The surface covered by the antibody Fv combined helical faces, carrying both hydrophobic and basic side chains, with an adjoining loop of small residues and the edge of a more distant loop. It belonged to an ArnR1-like winged helix-turn-helix domain-containing protein from the TACK group of archaea. All structures and outcomes described here were predicted computationally, and none was tested by experiment.

Target sequence, possibly a single domain of the protein: MNEESKIRRLLIALAGASGPVTVDYILLHSKLDNPQEFLEILEKRGLVKKIICSEWSPCMNPRYQLTSVEKVYEILAGNLSIKDLEKQSQV

Starting Fv: VH: EVKLVESEGGLVQPGSSMKFSCTASGFPFQLFLLAWVRQVPGKGLEWVANIWQIDNDTDYLDSLKSRFIISRDNAKNILYLQMSSLKSEDTATYYCARFEFEPEGHYWGQGTTLTVSS VL: DIVMTQSQKFMSTSVGDRVSVTCKASQNIQNTVAWYQQKPGQSPKALIYSASYRYSGVPDRFTGSGSGTDFTLTINNVQSEDLAYFCQQYRTGHLTFGGGTKLEIK

Structure prediction before any mutation:
């Protein structure tokens, strides 16, 4: 499976989540062997944010959530590419 | 509201085939992991199969893989289970489900009963 | 497939008691275990994910513990009704269940 296909699976897994989710959720819903490397790429690109629960509301850390579900829907529909988002973040 | 409704069950003879459908509403159907789970009367739950959002990738309980096919129609929001070469041990209530192992949890249909008897 | 074993099929108890339901996995699944409650004639209801975290709206009298291969659901202040409890692993895409434990409430 190529890199674009792996990123696409990861984005779909997150788009189908009702809130922030763990790596274990992403492993299951994306069927990726190691999503961590791509989560870091997407976090740097501003598509995913990493969330750490407070000790007053304990949860399994870390969690991840899409920053814009609308952009991901456009990518999945073929109306926006990951390369286009990269160009927007540069000059 | 999330809703999952299985098609009517039935009584069939061993060696027969049967197809269940599950009509879904209230969520973006194509984005979710969907599954079939069955339960023999008086016994525990048995996972049957999953279908993924992309490429319609599927996973099956090893013992059922040769006889059962999960599929879905994203345009109609219908999940299917095609069962062939049915045996008496396939007698069970079959649930369709949307699995989400975190925040909101899972949603289940009401179940539909298959009886395989000679 | 990963086998999930609930060695106790029935457990006798009384309203208000504390009971522990156990589940053993055939291989290390870290903490990828869910727990379910099922009432007669109803679909299962999810209680716990990731071995110890409650789903929204689940009362805190339900607590989960364990990791690796040995997992426990502890039920405090048992309520009346014949109820069954199931574990499930989701380490793989083969989402296998335990055989279930039914509480017999006296």
């Amino acid at each position: 499976m190529n890199e674009e296909s792996k990123i696409r699976r990861l984005l779909i897994a997150l788009a189908g989540a009702s809130g922030p989710v763990t790596v274990d959720y992403i492993l299951l819903h994306s069927k990726l062997d190691n999503p961590q490397e791509f989560l870091e790429i997407l976090e740097k690109r501003g598509l995913v944010k990493k969330i750490i629960c407070s000790e007053w509301s304990p949860c399994m850390n870390p969690r991840y959530q899409l920053t814009s579900v609308e952009k991901v829907y456009e990518i999945l529909a073929g109306n926006l590419s990951i390369k286009d988002l990269e160009k927007q973040s540069q000059v | 509201e999330v809703k999952l409704v299985e098609s009517e069950g039935g009584l069939v003879q061993p060696g027969s085939s049967m197809k269940f459908s599950c009509t879904a509403s209230g969520f973006p159907f194509q984005l979710f992991l969907l599954a079939w789970v069955r339960q023999v009367p008086g016994k525990g739950l048995e996972w049957v199969a999953n279908i993924w959002q992309i490429d319609n990738d599927t996973d099956y309980l090893d013992s059922l893989k040769s006889r059962f096919i999960i599929s879905r129609d994203n345009a109609k929001n219908i999940l299917y289970l095609q069962m062939s070469s049915l045996k008496s041990e396939d007698t069970a209530t079959y649930y369709c489900a949307r699995f989400e192992f975190e925040p909101e949890g899972h949603y289940w249909g009401q179940g539909t009963t298959l009886t395989v008897s000679s | 497939d990963i086998v999930m074993t609930q060695s106790q099929k029935f457990m006798s108890t009384s309203v208000g008691d504390r009971v522990s339901v156990t589940c053993k996995a055939s291989q290390n699944i870290q903490n990828t275990v869910a727990w379910y409650q099922q009432k007669p004639g109803q679909s299962p209801k999810a209680l716990i994910y990731s071995a110890s975290y409650r789903y929204s709206g689940v009362p805190d009298r339900f607590t989960g513990s364990g990791s690796g291969t040995d997992f426990t659901l502890t039920i405090n202040n048992v309520q009346s009704e014949d109820l069954a409890y199931f574990c499930q692993q989701y380490r793989t895409g083969h989402l296998t269940f335990g055989g279930g434990t039914k509480l017999e409430i006296k």

Residues were numbered sequentially along each chain, not by an antibody convention. Binder residues are marked heavy or light, and all others belong to the target. Each variant was compared with the parent, the best design up to that point.

The first variant combined heavy D59Y, which replaced a CDR-H2 aspartate salt-bridged to target K31, with light L95K, at a CDR-L3 leucine that grazed L28. The modelled interaction became much weaker, and no reliable pose emerged. Removing an acid and adding a lysine may both have been unfavorable near the positive charge of K31.

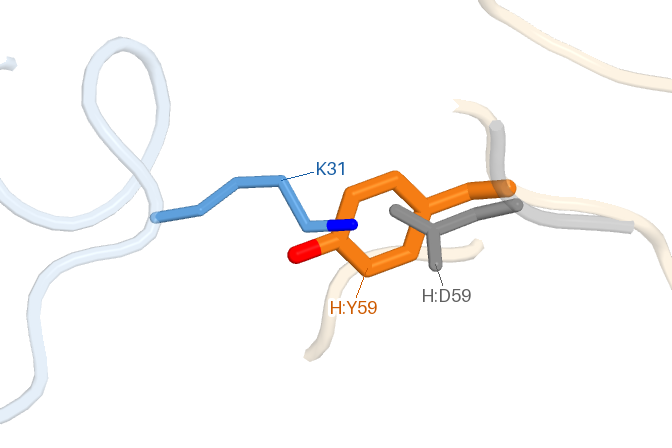
Heavy D59Y is overlaid on the parent's pose beside target K31, with the old side chain gray, the new one orange and the target blue. In every panel, a dashed line is a polar contact in that particular model; the text goes by what most predictions agree on, which may be fewer bonds.

Heavy L33K, heavy I54V and light Y49N came next. Heavy L33 in CDR-H1 had rested on target H29, heavy I54 in CDR-H2 on R9 and I12, and light framework Y49 had hydrogen-bonded to R63. This variant was far inferior by the score. Its placement was uncertain, although the cost of burying a lysine against H29 was one plausible cause.

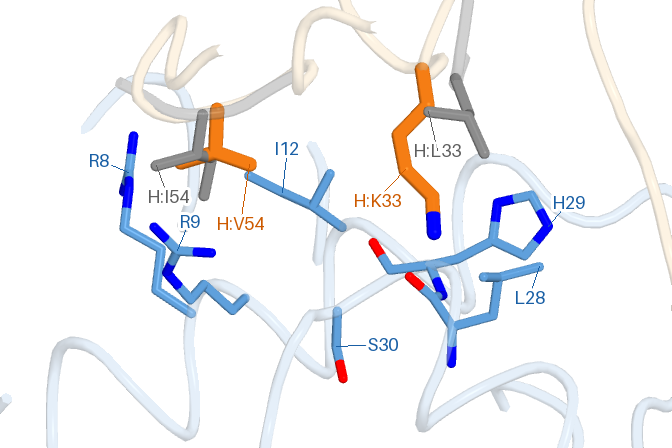
Heavy L33K and I54V are overlaid on the parent's pose near target R9, I12 and H29.

Heavy F99G removed a CDR-H3 ring that only brushed target H29, while light G93Y added one at a CDR-L3 position with no stable contact. The modelled interaction weakened, and the Fv could not be placed with confidence. Since neither original residue touched much, altered loop conformations may have been responsible.

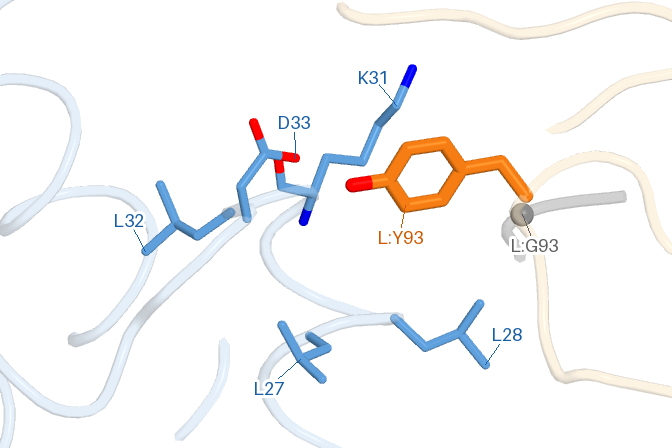
Light G93Y is shown with target L27, L28 and K31.

Heavy E102N and light Y53N were then paired. Heavy E102 in CDR-H3 had lain against target V21, T22 and Y25 and hydrogen-bonded to T22, and light Y53 in CDR-L2 had covered C59 and M60. Predicted binding was much weaker, with no dependable pose. The shorter asparagines probably could not fill either site.

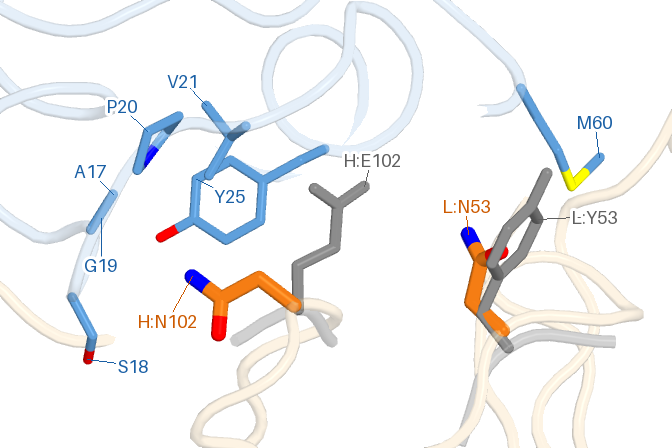
Heavy E102N and light Y53N are shown with target V21, Y25 and M60.

Heavy I54Y and E102W put aromatic rings in place of the isoleucine on target R9 and I12 and the glutamate on V21, T22 and Y25. By the score, the result was far inferior. No pose was well defined, so crowding by the rings remained a conjecture.

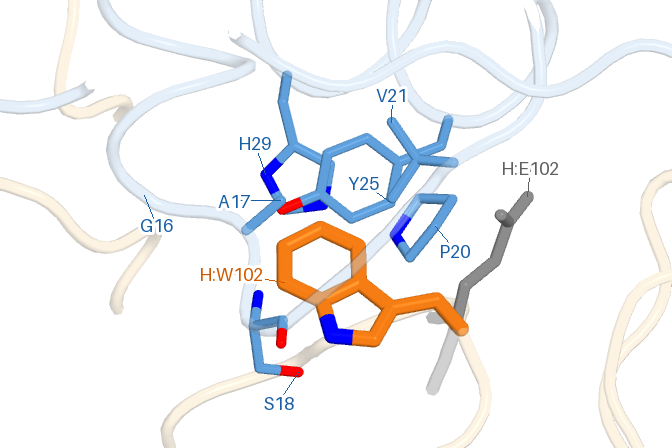
Heavy E102W is overlaid on the parent's pose near target S18, V21 and Y25.

In the next variant, heavy L31F changed a CDR-H1 leucine lying on target A15 and Y73, and heavy P103E changed a CDR-H3 proline lying on G19. The modelled interaction grew stronger, and this design became the parent. Heavy F31 kept the leucine's contacts and also reached I12 and L76, heavy E103 only skimmed P20 and R63, and heavy E100 gained packing on Y25. Fuller coverage of a hydrophobic patch by the ring was the likeliest explanation, though it was not tested alone.

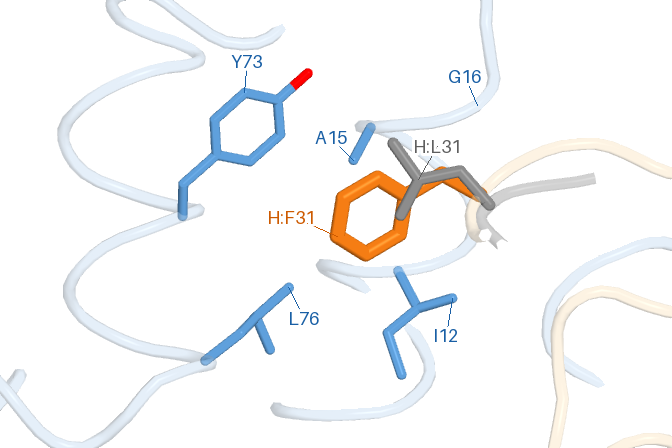
Heavy L31F is shown with target I12, A15, Y73 and L76.

Heavy I54L, heavy E100G and light Y53N followed. In the new parent, heavy I54 touched target R9, I12 and S30, heavy E100 in CDR-H3 hydrogen-bonded to S18 and lay on Y25, and light Y53 covered C59 and M60. The modelled interaction weakened sharply. Heavy L54 retained only I12, and neither heavy G100 nor light N53 held a contact, so the loss may have been spread across the interface.

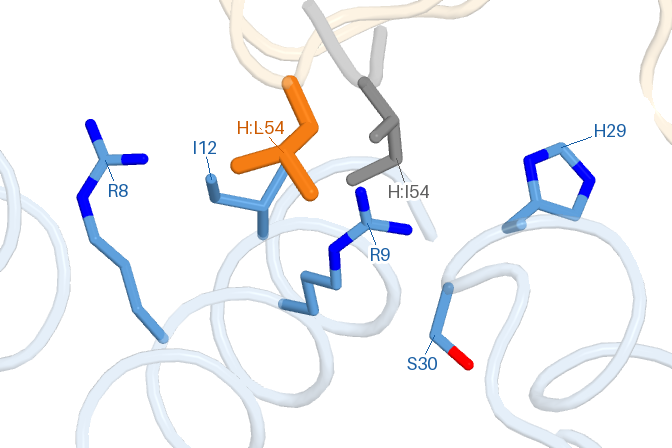
Heavy I54L is shown with target R9, I12 and S30.

Heavy E100T and light Y53A revisited the contacts with target S18 and Y25 and with C59 and M60, alongside heavy F32Y at a CDR-H1 ring resting on G16. This combination was far inferior by the score. Heavy Y32 added a hydrogen bond to the G16 backbone, but heavy T100 disengaged, light A53 scarcely reached M60, and heavy E102 shifted from T22 toward A17 and S18. Loss of the light Y53 ring had again accompanied a large decline, suggesting that it mattered.

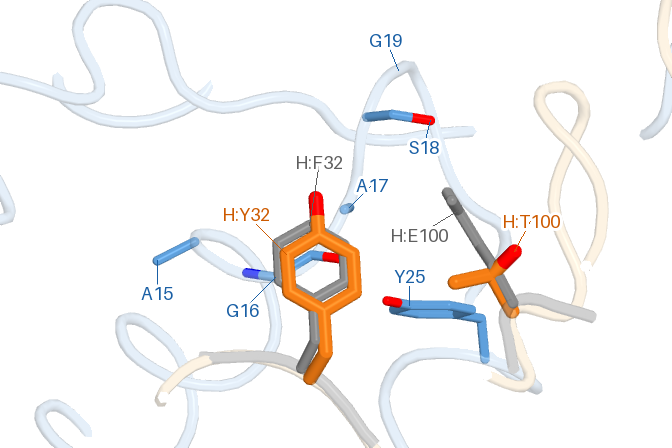
Heavy E100T and F32Y are shown with target G16, S18 and Y25.

Heavy P28L altered a CDR-H1 proline at the fringe of target Y73, and heavy I54H the isoleucine on R9, I12 and S30. The modelled interaction was essentially unchanged, and the parent was kept. Heavy L28 settled on Y73, while heavy H54 exchanged I12 for K31 and hydrogen-bonded to the H29 backbone. Loss of a salt bridge between heavy D57 and K31 may have offset these gains.

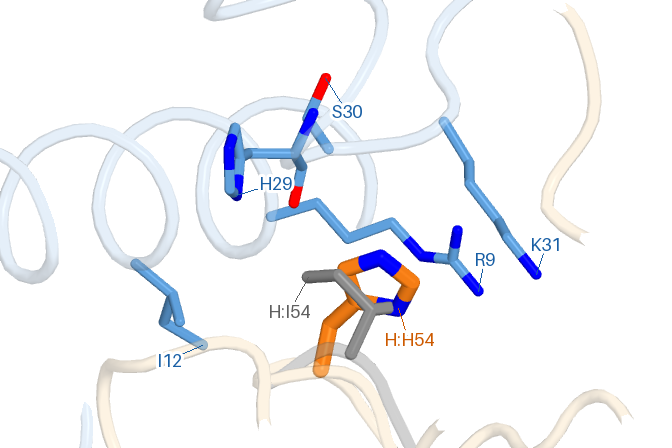
Heavy I54H is shown with target R9, H29, S30 and K31.

Heavy E104D shortened a CDR-H3 glutamate that lay against target S18, and light Y90V replaced a CDR-L3 tyrosine on L28. The variant was inferior by the score. Although heavy D104 formed a hydrogen bond to S18, light V90 hardly reached L28, and the polar gain perhaps failed to repay the lost hydrophobic cover.

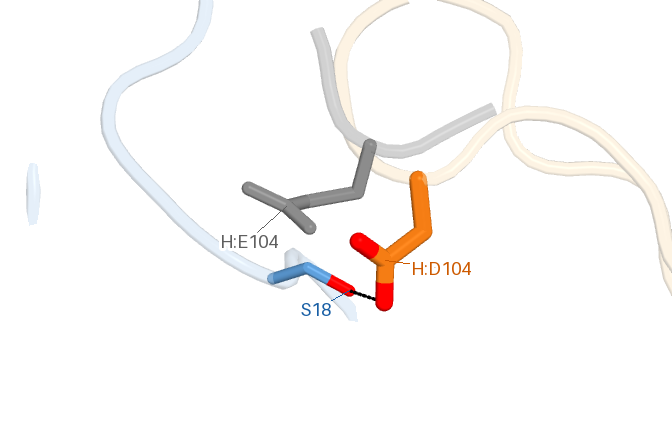
Heavy E104D is shown beside target S18.

Heavy D55P removed a CDR-H2 salt bridge to target R9, and heavy F101W enlarged a CDR-H3 ring on L28. Together they weakened the modelled interaction. Heavy W101 still touched only L28, heavy P55 made no lasting contact, and heavy I54 lost S30, although the heavy E104 backbone gained a hydrogen bond to S18. The missing charge pair or a proline-constrained loop could have explained the decline.

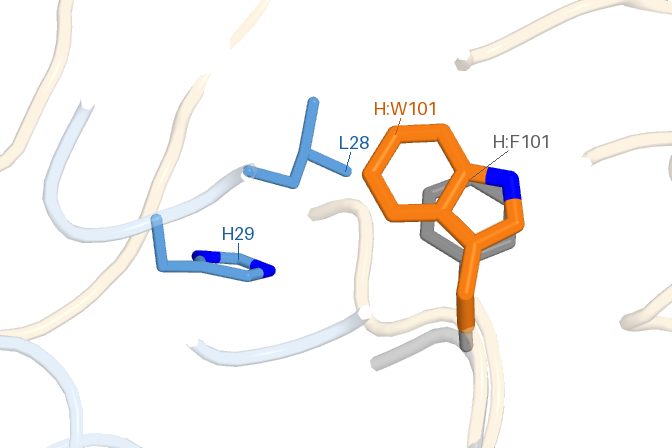
Heavy F101W is shown with target L28 and H29.

Heavy W52Y and I54E both fell in CDR-H2, where the tryptophan had spanned target L28, H29 and K31 and the isoleucine had touched R9, I12 and S30. The pair proved superior by the score and was carried forward. Heavy Y52 kept H29 and K31, and heavy E54 formed a salt bridge with R8. Heavy Q53 moved its hydrogen bond to the H29 backbone, the heavy T58 backbone bonded to K31, and light T32 met D24, while heavy D55 lost its bridge to R9. An added acid plausibly suited this basic patch, but the smaller ring may also have helped the loop settle.

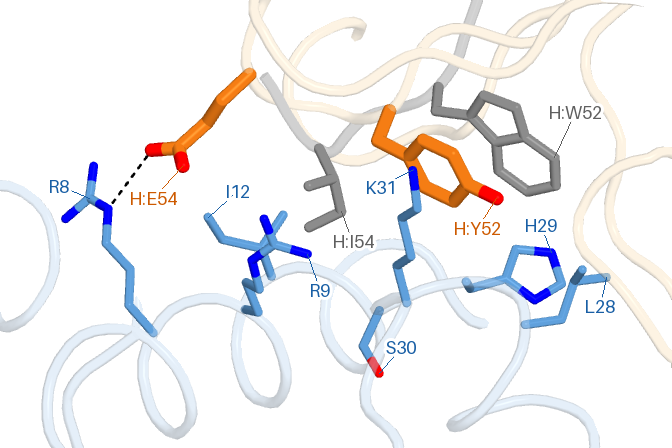
Heavy W52Y and I54E are shown with target R8, R9, H29 and K31.

Heavy E104D was next combined with light T32A. The glutamate had contacted target S18, partly through a backbone hydrogen bond, and the CDR-L1 threonine had touched D24. Predicted binding weakened. Heavy D104 still bonded to S18, but light A32 left D24 and heavy E100 lost S18 and Y25, which hinted at a disturbed CDR-H3.

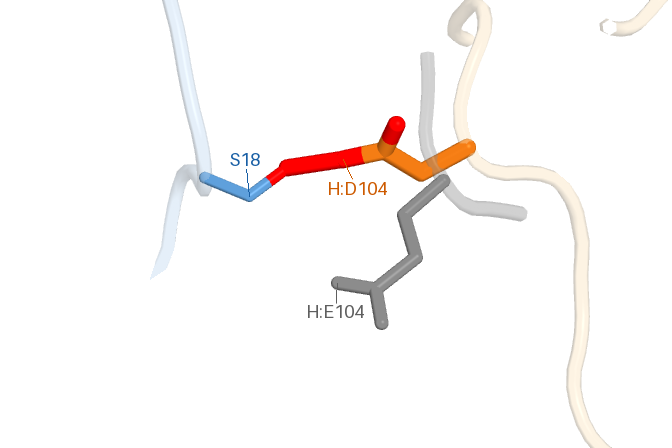
Heavy E104D is drawn with target S18.

Another variant joined heavy E104D, at the glutamate on target S18, to heavy F101Y, at the phenylalanine on L28. It was inferior by the score. Heavy Y101 stayed on L28 and heavy D104 on S18, while heavy E100 traded a hydrogen bond to S18 for one to Y25. Every variant containing heavy E104D had fallen behind its parent, suggesting a preference for the longer acid.

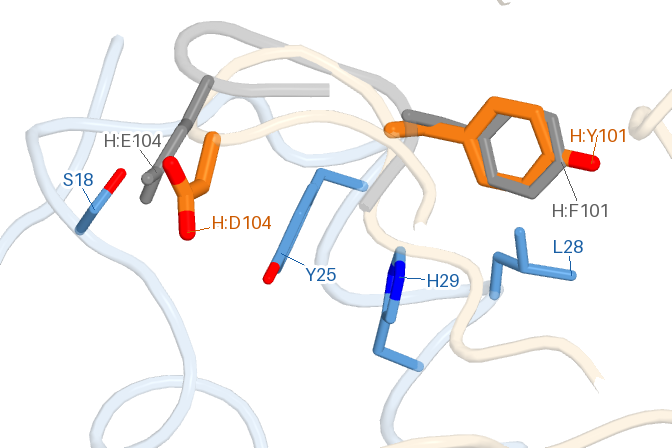
Heavy F101Y and E104D are shown with target S18, Y25 and L28.

Heavy Q30S, E100S and F101Y were then made together. The CDR-H1 glutamine had grazed target I12 and Y73, the glutamate had bonded to S18 and lain on Y25, and the phenylalanine had rested on L28. The modelled interaction strengthened, and the variant became the parent. Both serines made only marginal contact, but heavy Y101 kept L28 and added a hydrogen bond from its backbone to H29. Heavy E102 left T22 to bond to S18, heavy L33 reached L28, and heavy D55 regained R9. CDR-H3 appeared to have resettled favorably. Heavy E100 was thus dispensable here, so the earlier declines with glycine or threonine may have owed more to the accompanying loss of light Y53.

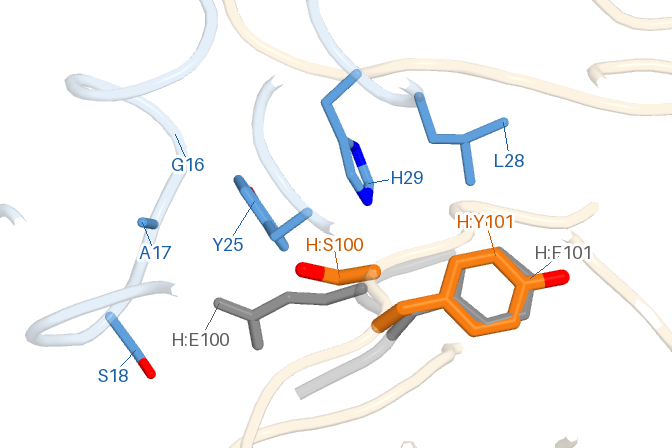
Heavy E100S and F101Y are shown with target S18, Y25, L28 and H29.

Heavy E54F and E102Y replaced a glutamate that paired with target R8 and touched I12, and another that bonded to S18 and lay on V21 and Y25. The modelled interaction became much weaker. Heavy F54 packed against R9, I12 and S30 without the salt bridge, and heavy Y101 lost its bond to H29. Heavy Y102 retained the glutamate's partners and added A17, so extra packing apparently did not compensate for the lost charges.

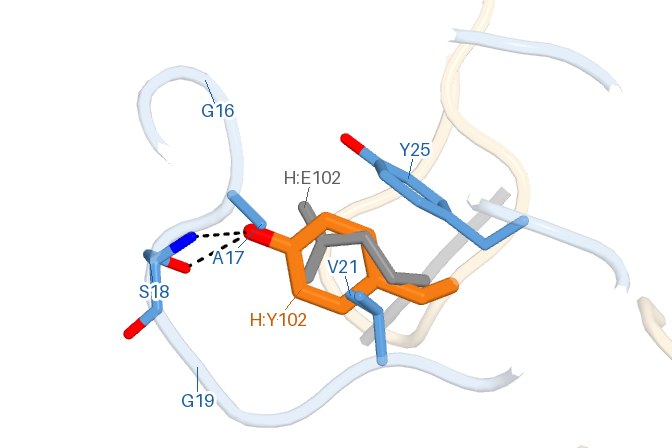
Heavy E102Y is shown with target A17, S18, V21 and Y25.

Heavy Q53P changed a CDR-H2 glutamine that touched target I12 and bonded to the H29 backbone, while heavy L34M and N56G changed CDR-H1 and CDR-H2 residues without stable contacts. The variant was comparable by the score and was not adopted. Heavy P53 kept I12 without the hydrogen bond, and the other new residues stayed clear of the target, suggesting that this bond was not essential.

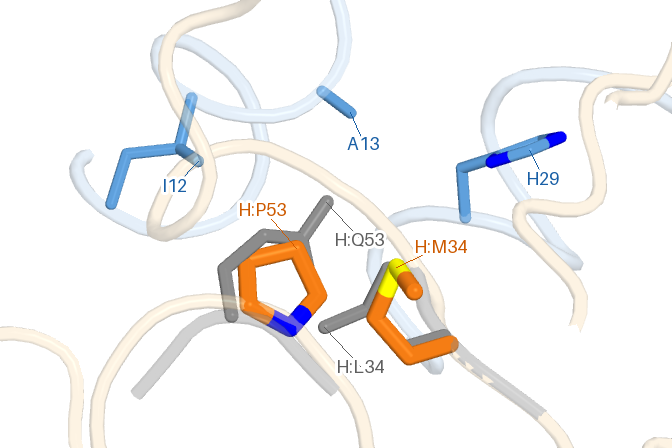
Heavy Q53P and L34M are shown with target I12, A13 and H29.

The best design overall therefore carried heavy Q30S, L31F, W52Y, I54E, E100S, F101Y and P103E, with the light chain unchanged. It was far superior to the starting Fv by the score, and its interface was predicted with confidence.

Final Fv: VH: EVKLVESEGGLVQPGSSMKFSCTASGFPFSFFLLAWVRQVPGKGLEWVANIYQEDNDTDYLDSLKSRFIISRDNAKNILYLQMSSLKSEDTATYYCARFSYEEEGHYWGQGTTLTVSS VL: DIVMTQSQKFMSTSVGDRVSVTCKASQNIQNTVAWYQQKPGQSPKALIYSASYRYSGVPDRFTGSGSGTDFTLTINNVQSEDLAYFCQQYRTGHLTFGGGTKLEIK

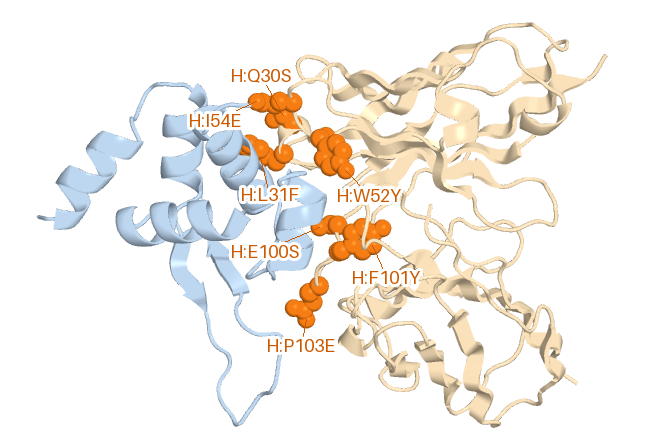
The final complex is shown with the target pale blue, the binder pale orange and side chains that differ from the start as orange spheres.

Taken together, the predictions favored acids facing the target's basic residues, with heavy E54 at R8, heavy D55 and D57 at R9, and heavy D59 at K31. They favored aromatic cover on exposed hydrophobic side chains, with heavy F31 on target I12, A15, Y73 and L76, heavy Y101 and light Y90 on L28, and light Y53 on C59 and M60. Beside target S18, glutamates were preferred at heavy 102 and 104, whereas serine sufficed at heavy 100. The changes to avoid were removing the CDR-H2 acids, shrinking light Y53 or Y90, replacing heavy E102, shortening heavy E104 and adding lysine near target L28 and H29. Because mutations were always made in groups, each of these preferences remained an inference.